Edits to a minibinder against flap endonuclease Xni

An aspartate stands out among the leucines, prolines and other largely nonpolar residues at one site on the flap endonuclease Xni from Pseudoalteromonas. A helical minibinder of 63 residues is modelled against this site. All structures and binding effects described here are computed, and none is measured.

Target sequence: MMYFLLIDALNLIRRIYAVCESQHGSDSDAAIEAALQRTSNAINKLMHQYQPHYAVAAFDGQSSWRHAYYPDYKISRKPMPERLKTNLGRFAHAFHAAQISSLSVDNEEADDVLATLASKAPQTMQCIIVSTDKGYLPLLSEQIKVYDYFGKSFRDAQQVQDKYGVSVAQLTQYFALVGDKTNDIPGVNGIGIKSAKALLTQYDSVQHALAQAPENKIQRQLTDNLPQYVRALHLVSLRCDIDLGVSLKQFRVHNGAQQIVLPPHSASQSSAKPGILS

Starting binder: MKWEDLSEKAKKLRKKIIRVFLYQHAKSYPGVENGKEPTEEQLDEFMAEKGDKYPEILEEALK

Predicted complex (target, then binder):
Amino acid sequence: MMYFLLIDALNLIRRIYAVCESQHGSDSDAAIEAALQRTSNAINKLMHQYQPHYAVAAFDGQSSWRHAYYPDYKISRKPMPERLKTNLGRFAHAFHAAQISSLSVDNEEADDVLATLASKAPQTMQCIIVSTDKGYLPLLSEQIKVYDYFGKSFRDAQQVQDKYGVSVAQLTQYFALVGDKTNDIPGVNGIGIKSAKALLTQYDSVQHALAQAPENKIQRQLTDNLPQYVRALHLVSLRCDIDLGVSLKQFRVHNGAQQIVLPPHSASQSSAKPGILS
Amino acid sequence: MKWEDLSEKAKKLRKKIIRVFLYQHAKSYPGVENGKEPTEEQLDEFMAEKGDKYPEILEEALK
């Protein structure tokens, strides 16, 4: 079995750094040094445990198309601590030292880049996305796994059903209906958790609900606020179609790690354009 | 069910829904410029041609 290890680098680094700040003092050199050591240890544990044939560490680009599309996206997020920001190159080097290439694409978020790489991987390959972010859960499949390094466990379809009351296939629609407060993405006015679950249970999908004549308040609320749903769907959906211009060979472990920084692509503008008409 | 057999209420509702999606694909719809809302005439022409495939349009649009 060939493994492709796909690491959400900042998800790993920022969570480790937060623990180190609580142990060694906020905004301290001791916290940075402890976090560097723990990050290196985490990377080495992942590489030893999975012995992947391919690996990548994705970082966010300098900007996000989601901010251009919806200015309030992540507006309540605190900025990265300045001391972590000025030392970020040392954390990236920890990946390179373990033979893991780093990748960032300007105007793209790391999660879209990883979703694209995982979705385009050869079918004979198992993809392991390392992150705690619920945004990856819609990608779960027989080929794509999501590993929580801190919980030392895989996230799976049963956990999705238990927590959200919907299937993996419904999860993006669920997030678009209720919104995602973590990222300051509003959902559909008048549709909360209970209503979204009820709609998806009754109709299986928003598409099916919209294909039916409205018979209830939830359907009418959705229809009356459809632009809010489409906006939220656009924001919560991971891109799986970025034209990265890279080959899988560039991520082969033991081929020499590189820092790969890609410019914005016109394909990312095309992928943001909805394609309703044929 | 065929578009022409729908009640006027059902036609009105489906046009309302399709109008949202046509904004997002304006470059691919003849006579509608990017970012411009389609006219009632453009909607009526679209539904006369494609309205029988409404479930398929929704499936593609919300994919």

Each mutant is made from, and compared with, the best design so far, called the parent. Edited residues belong to the binder, and the residues they contact belong to the target.

Y54W replaces a helix 3 tyrosine that hydrogen-bonds to the L210 backbone and rests against A211. Predicted binding goes down. The mutant cannot be placed reliably, but losing the tyrosine hydroxyl is a plausible cause.

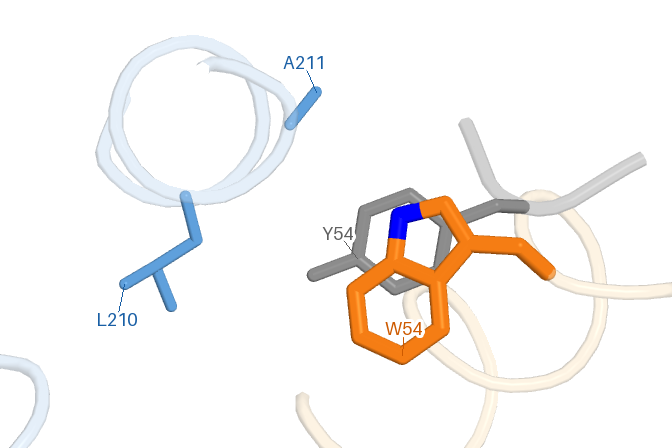
Y54W beside target L210 and A211, with the old side chain gray, the new one orange and target residues blue. Each close-up shows one of several predicted models, with close polar atoms joined by dashes; the discussion ignores those that don't recur across predictions.

F21E and L58I alter a helix 1 phenylalanine touching V230 and I276 and a helix 3 leucine touching L210 and A211. If both edits are made, binding is likely to be poorer. No dependable pose emerges. A charge against nonpolar side chains could be responsible, as could the different branching of isoleucine.

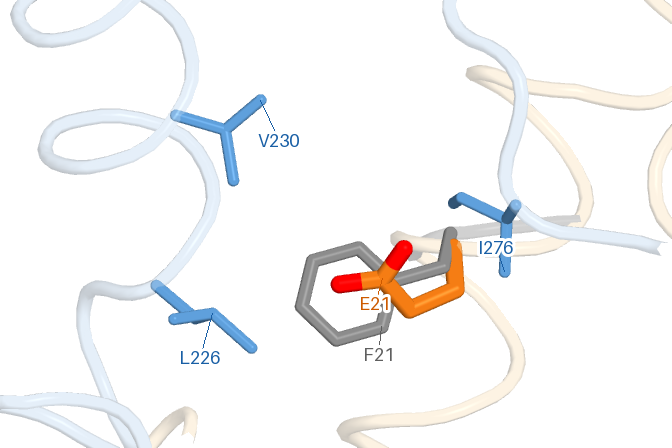
F21E laid onto the parent's pose, with target L226, V230 and I276.

Y54A trims the tyrosine contacting L210 and A211 to a methyl group. The target is expected to find this mutant a looser partner. Its placement is uncertain, but since larger and smaller replacements both lose ground, tyrosine's shape or hydrogen bond probably matters.

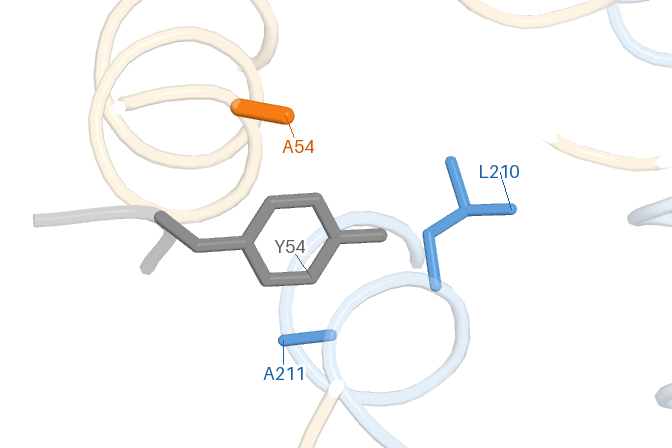
Y54A with target L210 and A211.

L13H changes a helix 1 leucine lying against P214 and T223. The edit is predicted to be highly beneficial for binding, and it is carried forward. Histidine hydrogen-bonds to the backbones of L210 and Q212 and lies against Q212 and A213. Binder K9 gains A213, while binder I17 loses T223. The polar ring probably satisfies backbone groups where the target helix gives way to a loop, which leucine cannot do.

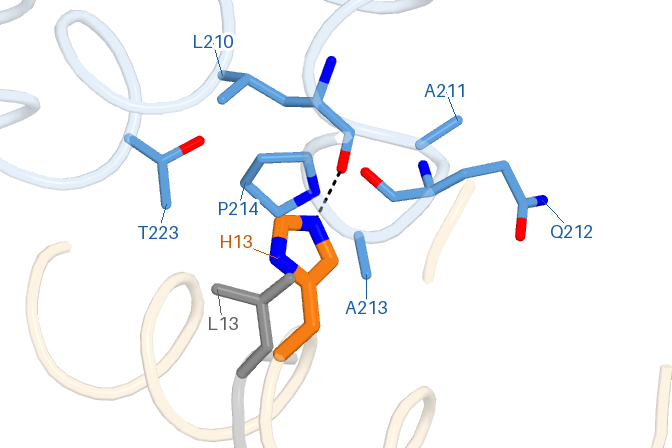
L13H with target L210 through P214 and T223.

I17N and V20A affect helix 1 residues that both touch L226, with V20 also reaching P227. With these edits in place, the modelled binder falls far short of the parent. Its contacts cannot be assigned with confidence, though a polar amide and a shorter side chain would presumably cover this hydrophobic patch poorly.

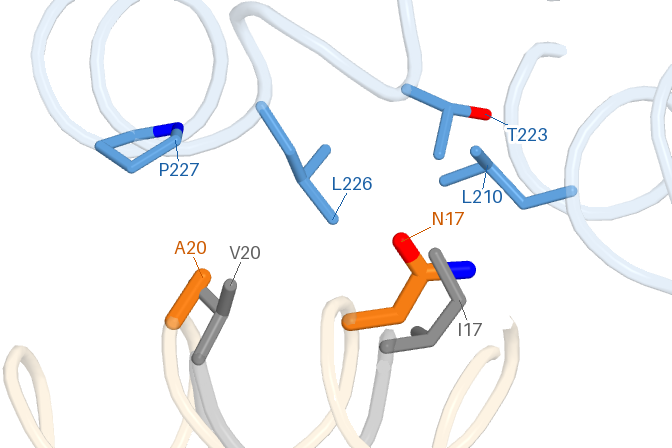
I17N and V20A with target L210, T223, L226 and P227.

I17V and F21L shrink two side chains that both contact L226 in the current parent. Predicted binding goes up, and both edits are kept. V17 retains L226, whereas L21 only grazes V230 and I276. Binder H13 gains P214, and binder L22 gains I276. Smaller nonpolar groups may let the helix settle better, although neither edit can be credited alone.

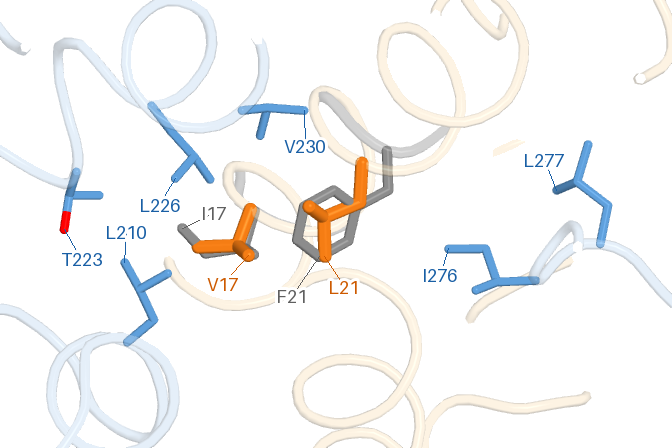
I17V and F21L with target residues including L226, V230 and I276.

S28A changes a loop serine that contacts H234, including through a backbone hydrogen bond. Its companion, L62Y, changes a helix 3 leucine that touches Q207, Y229 and L233 and bonds to Q207 through its backbone. If these edits are made, binding is likely to be poorer. A28 still touches H234, and Y62 meets L210, Y229 and V230, but both hydrogen bonds disappear and binder L22 and A61 lose I276. Any of these losses could contribute.

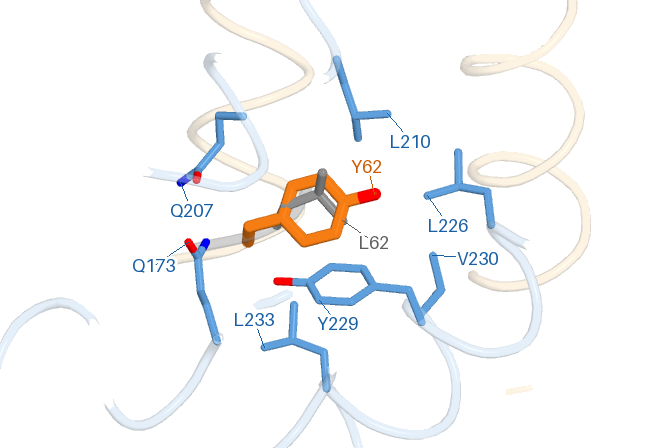
L62Y with target residues including Q207, L210, Y229, V230 and L233.

Q24W and L58F put aromatic rings in place of a helix 1 glutamine on V230 and the leucine on Q207, L210 and A211. The target is expected to find this mutant a much looser partner. W24 adds Y69, but F58 loses A211, the binder shifts, and binder L62 gives up its hydrogen bond to Q207. The combined bulk may displace the helices.

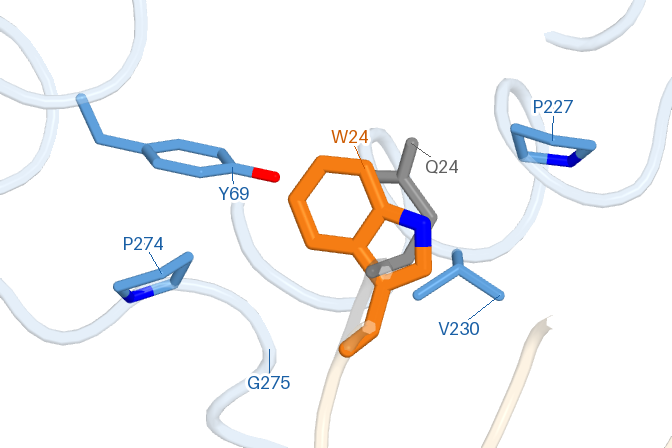
Q24W with target Y69, P227, V230, P274 and G275.

L21R replaces the leucine grazing V230 and I276, while E60I replaces a helix 3 glutamate with no lasting target contact. The pair is predicted to be strongly detrimental to binding. R21 only brushes I276, and binder H13, L22 and L58 lose P214, I276 and L210, respectively. As with F21E, charge may suit this nonpolar neighborhood poorly, but neither mutant isolates that effect.

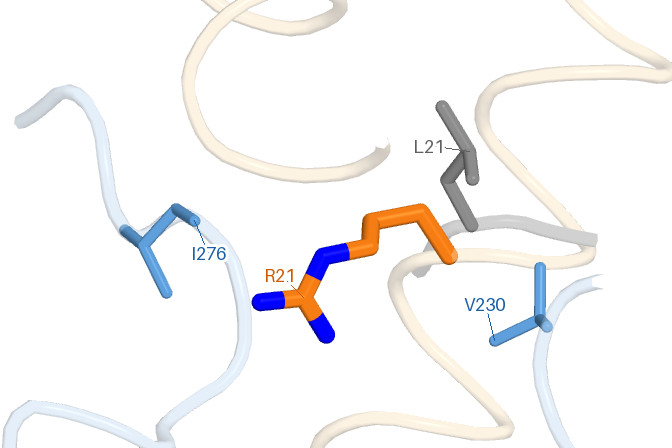
L21R with target V230 and I276.

Q24E and I57T alter the glutamine on V230 and a helix 3 isoleucine in light contact with I276. With both in place, the modelled binder greatly underperforms the parent. E24 touches P227 and V230, and T57 still skims I276, so local contacts explain little. Farther away, binder Y54 loses its hydrogen bond, and binder K9 and H13 lose A213 and P214, suggesting a weaker hold around the target loop.

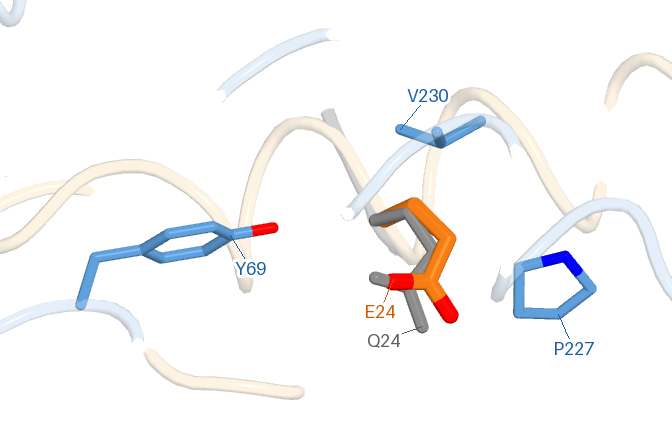
Q24E with target Y69, P227 and V230.

V20F enlarges the valine on L226 and P227, and Q24I makes the residue on V230 nonpolar. Predicted binding goes down. F20 adds D224, I24 adds P227 and binder L21 reaches L226, but binder V17, L22 and L62 lose L226, I276 and L233, respectively. The new packing seems to come at the expense of the surrounding fit.

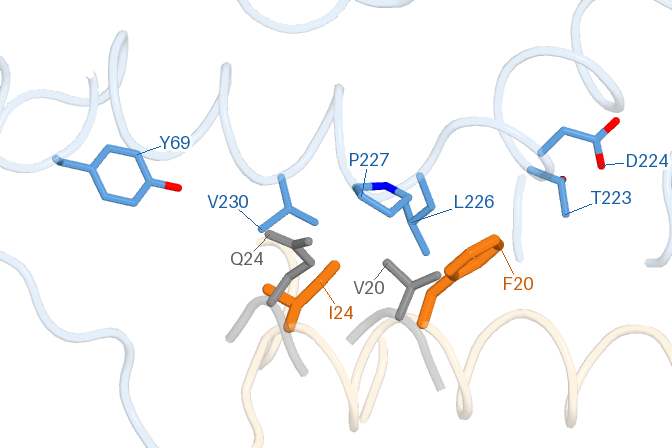
V20F and Q24I with target residues including D224, L226, P227 and V230.

H25G removes a loop histidine that bonds to the K273 backbone and leans on K273 and I276. If this edit is made, binding is likely to be comparable, and the parent is retained. Glycine makes no lasting contact, the binder shifts, and binder L22 loses I276. The histidine's contacts therefore seem dispensable.

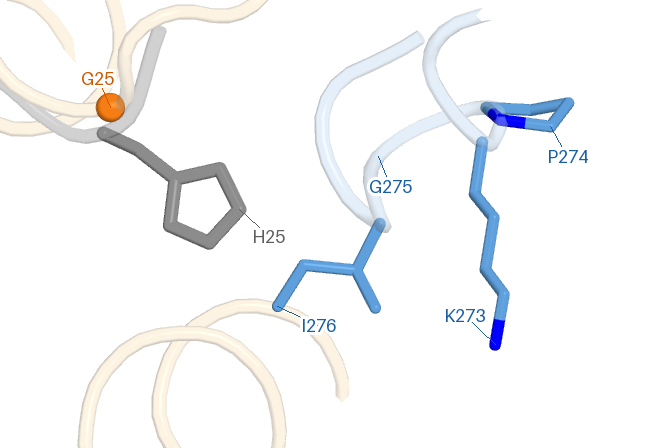
H25G with target K273 through I276.

H13R replaces the histidine bonded to the L210 and Q212 backbones, and K16L replaces a helix 1 lysine that touches T223 and forms a salt bridge with D224. The target is expected to find this mutant a far looser partner. No reliable pose is obtained. Arginine may be too long to reproduce histidine's bonds, and leucine cannot pair with aspartate, but their effects cannot be separated.

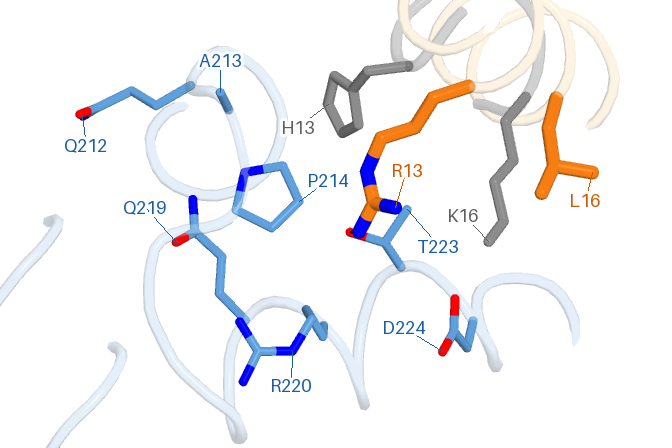
H13R and K16L with target residues including Q212, P214, T223 and D224.

Q24E returns at the V230 contact, now with S28T at the serine bonded to H234. The pair is predicted to be neutral for binding and is not kept. E24 stays on V230, while T28 lets go of H234. Glutamate can thus be tolerated here, which suggests that the earlier large loss involves I57T, alone or in combination.

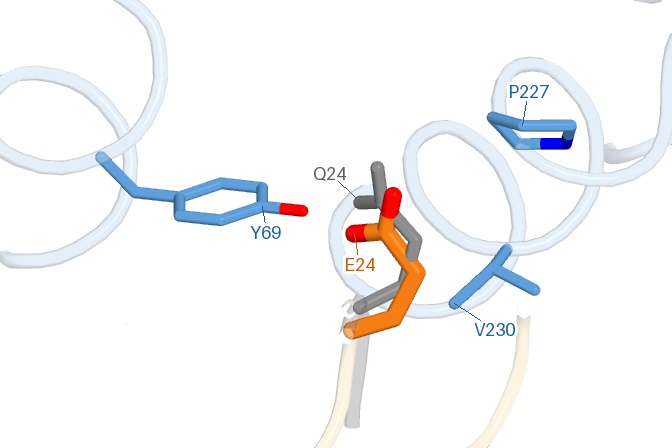
Q24E alongside target Y69, P227 and V230.

H25G again removes the histidine on K273 and I276, this time with K27L at a loop lysine that brushes Y69. With both in place, the binder is predicted to outbind the parent, and both are kept. G25 only grazes G275 and I276, and L27 has no lasting contact. However, the binder shifts, giving up some packing on I276 and Y229 while its Q24 gains hydrogen bonds to the P227 and L277 backbones. Because H25G alone is neutral, K27L probably helps indirectly, perhaps together with glycine's flexibility.

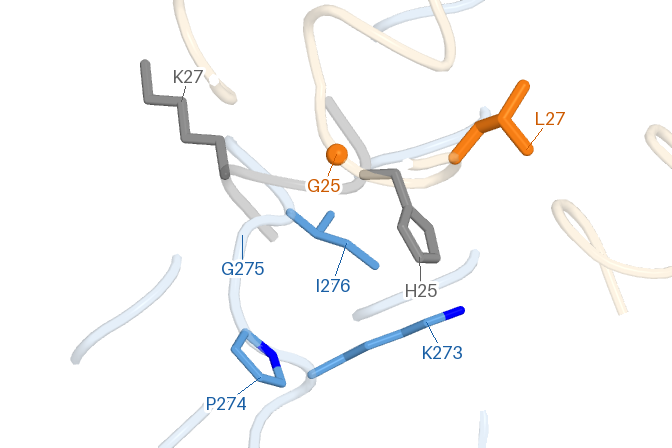
H25G and K27L with target K273 through I276.

The best design overall carries L13H, I17V, F21L, H25G and K27L. It is predicted to bind far better than the starting binder, with a confidently modelled interface.

Final binder: MKWEDLSEKAKKHRKKVIRVLLYQGALSYPGVENGKEPTEEQLDEFMAEKGDKYPEILEEALK

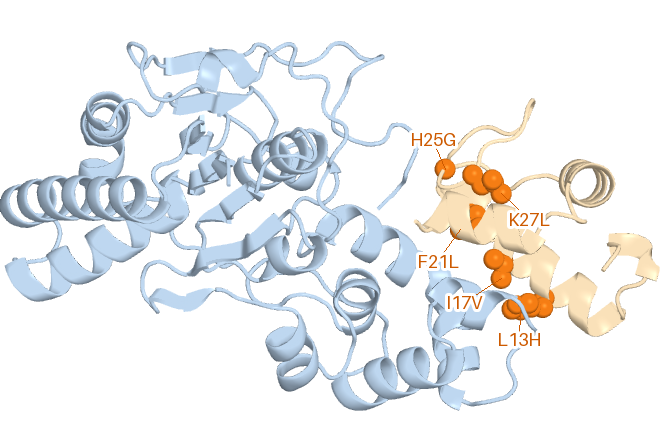
The final complex, with the target pale blue, the binder pale orange and side chains that differ from the start as orange spheres.

The predictions favor a binder that pairs hydrogen bonds to the target backbone with compact nonpolar packing. Single edits support histidine at binder position 13, facing target L210 and Q212, and tyrosine at 54, facing L210. Paired edits suggest, less directly, keeping lysine at 16 opposite D224, modest aliphatic side chains at 17 and 20 over L226 and P227, leucines at 58 and 62 beside Q207, and isoleucine at 57. Glutamine at 24 can cover V230 while bonding to nearby backbone, and the binder loop that follows it tolerates some change. The predictions disfavor replacing Y54, along with combinations that put charge at 21, make 17 polar while shrinking 20, or add aromatic bulk at 20, 24, 58 or 62.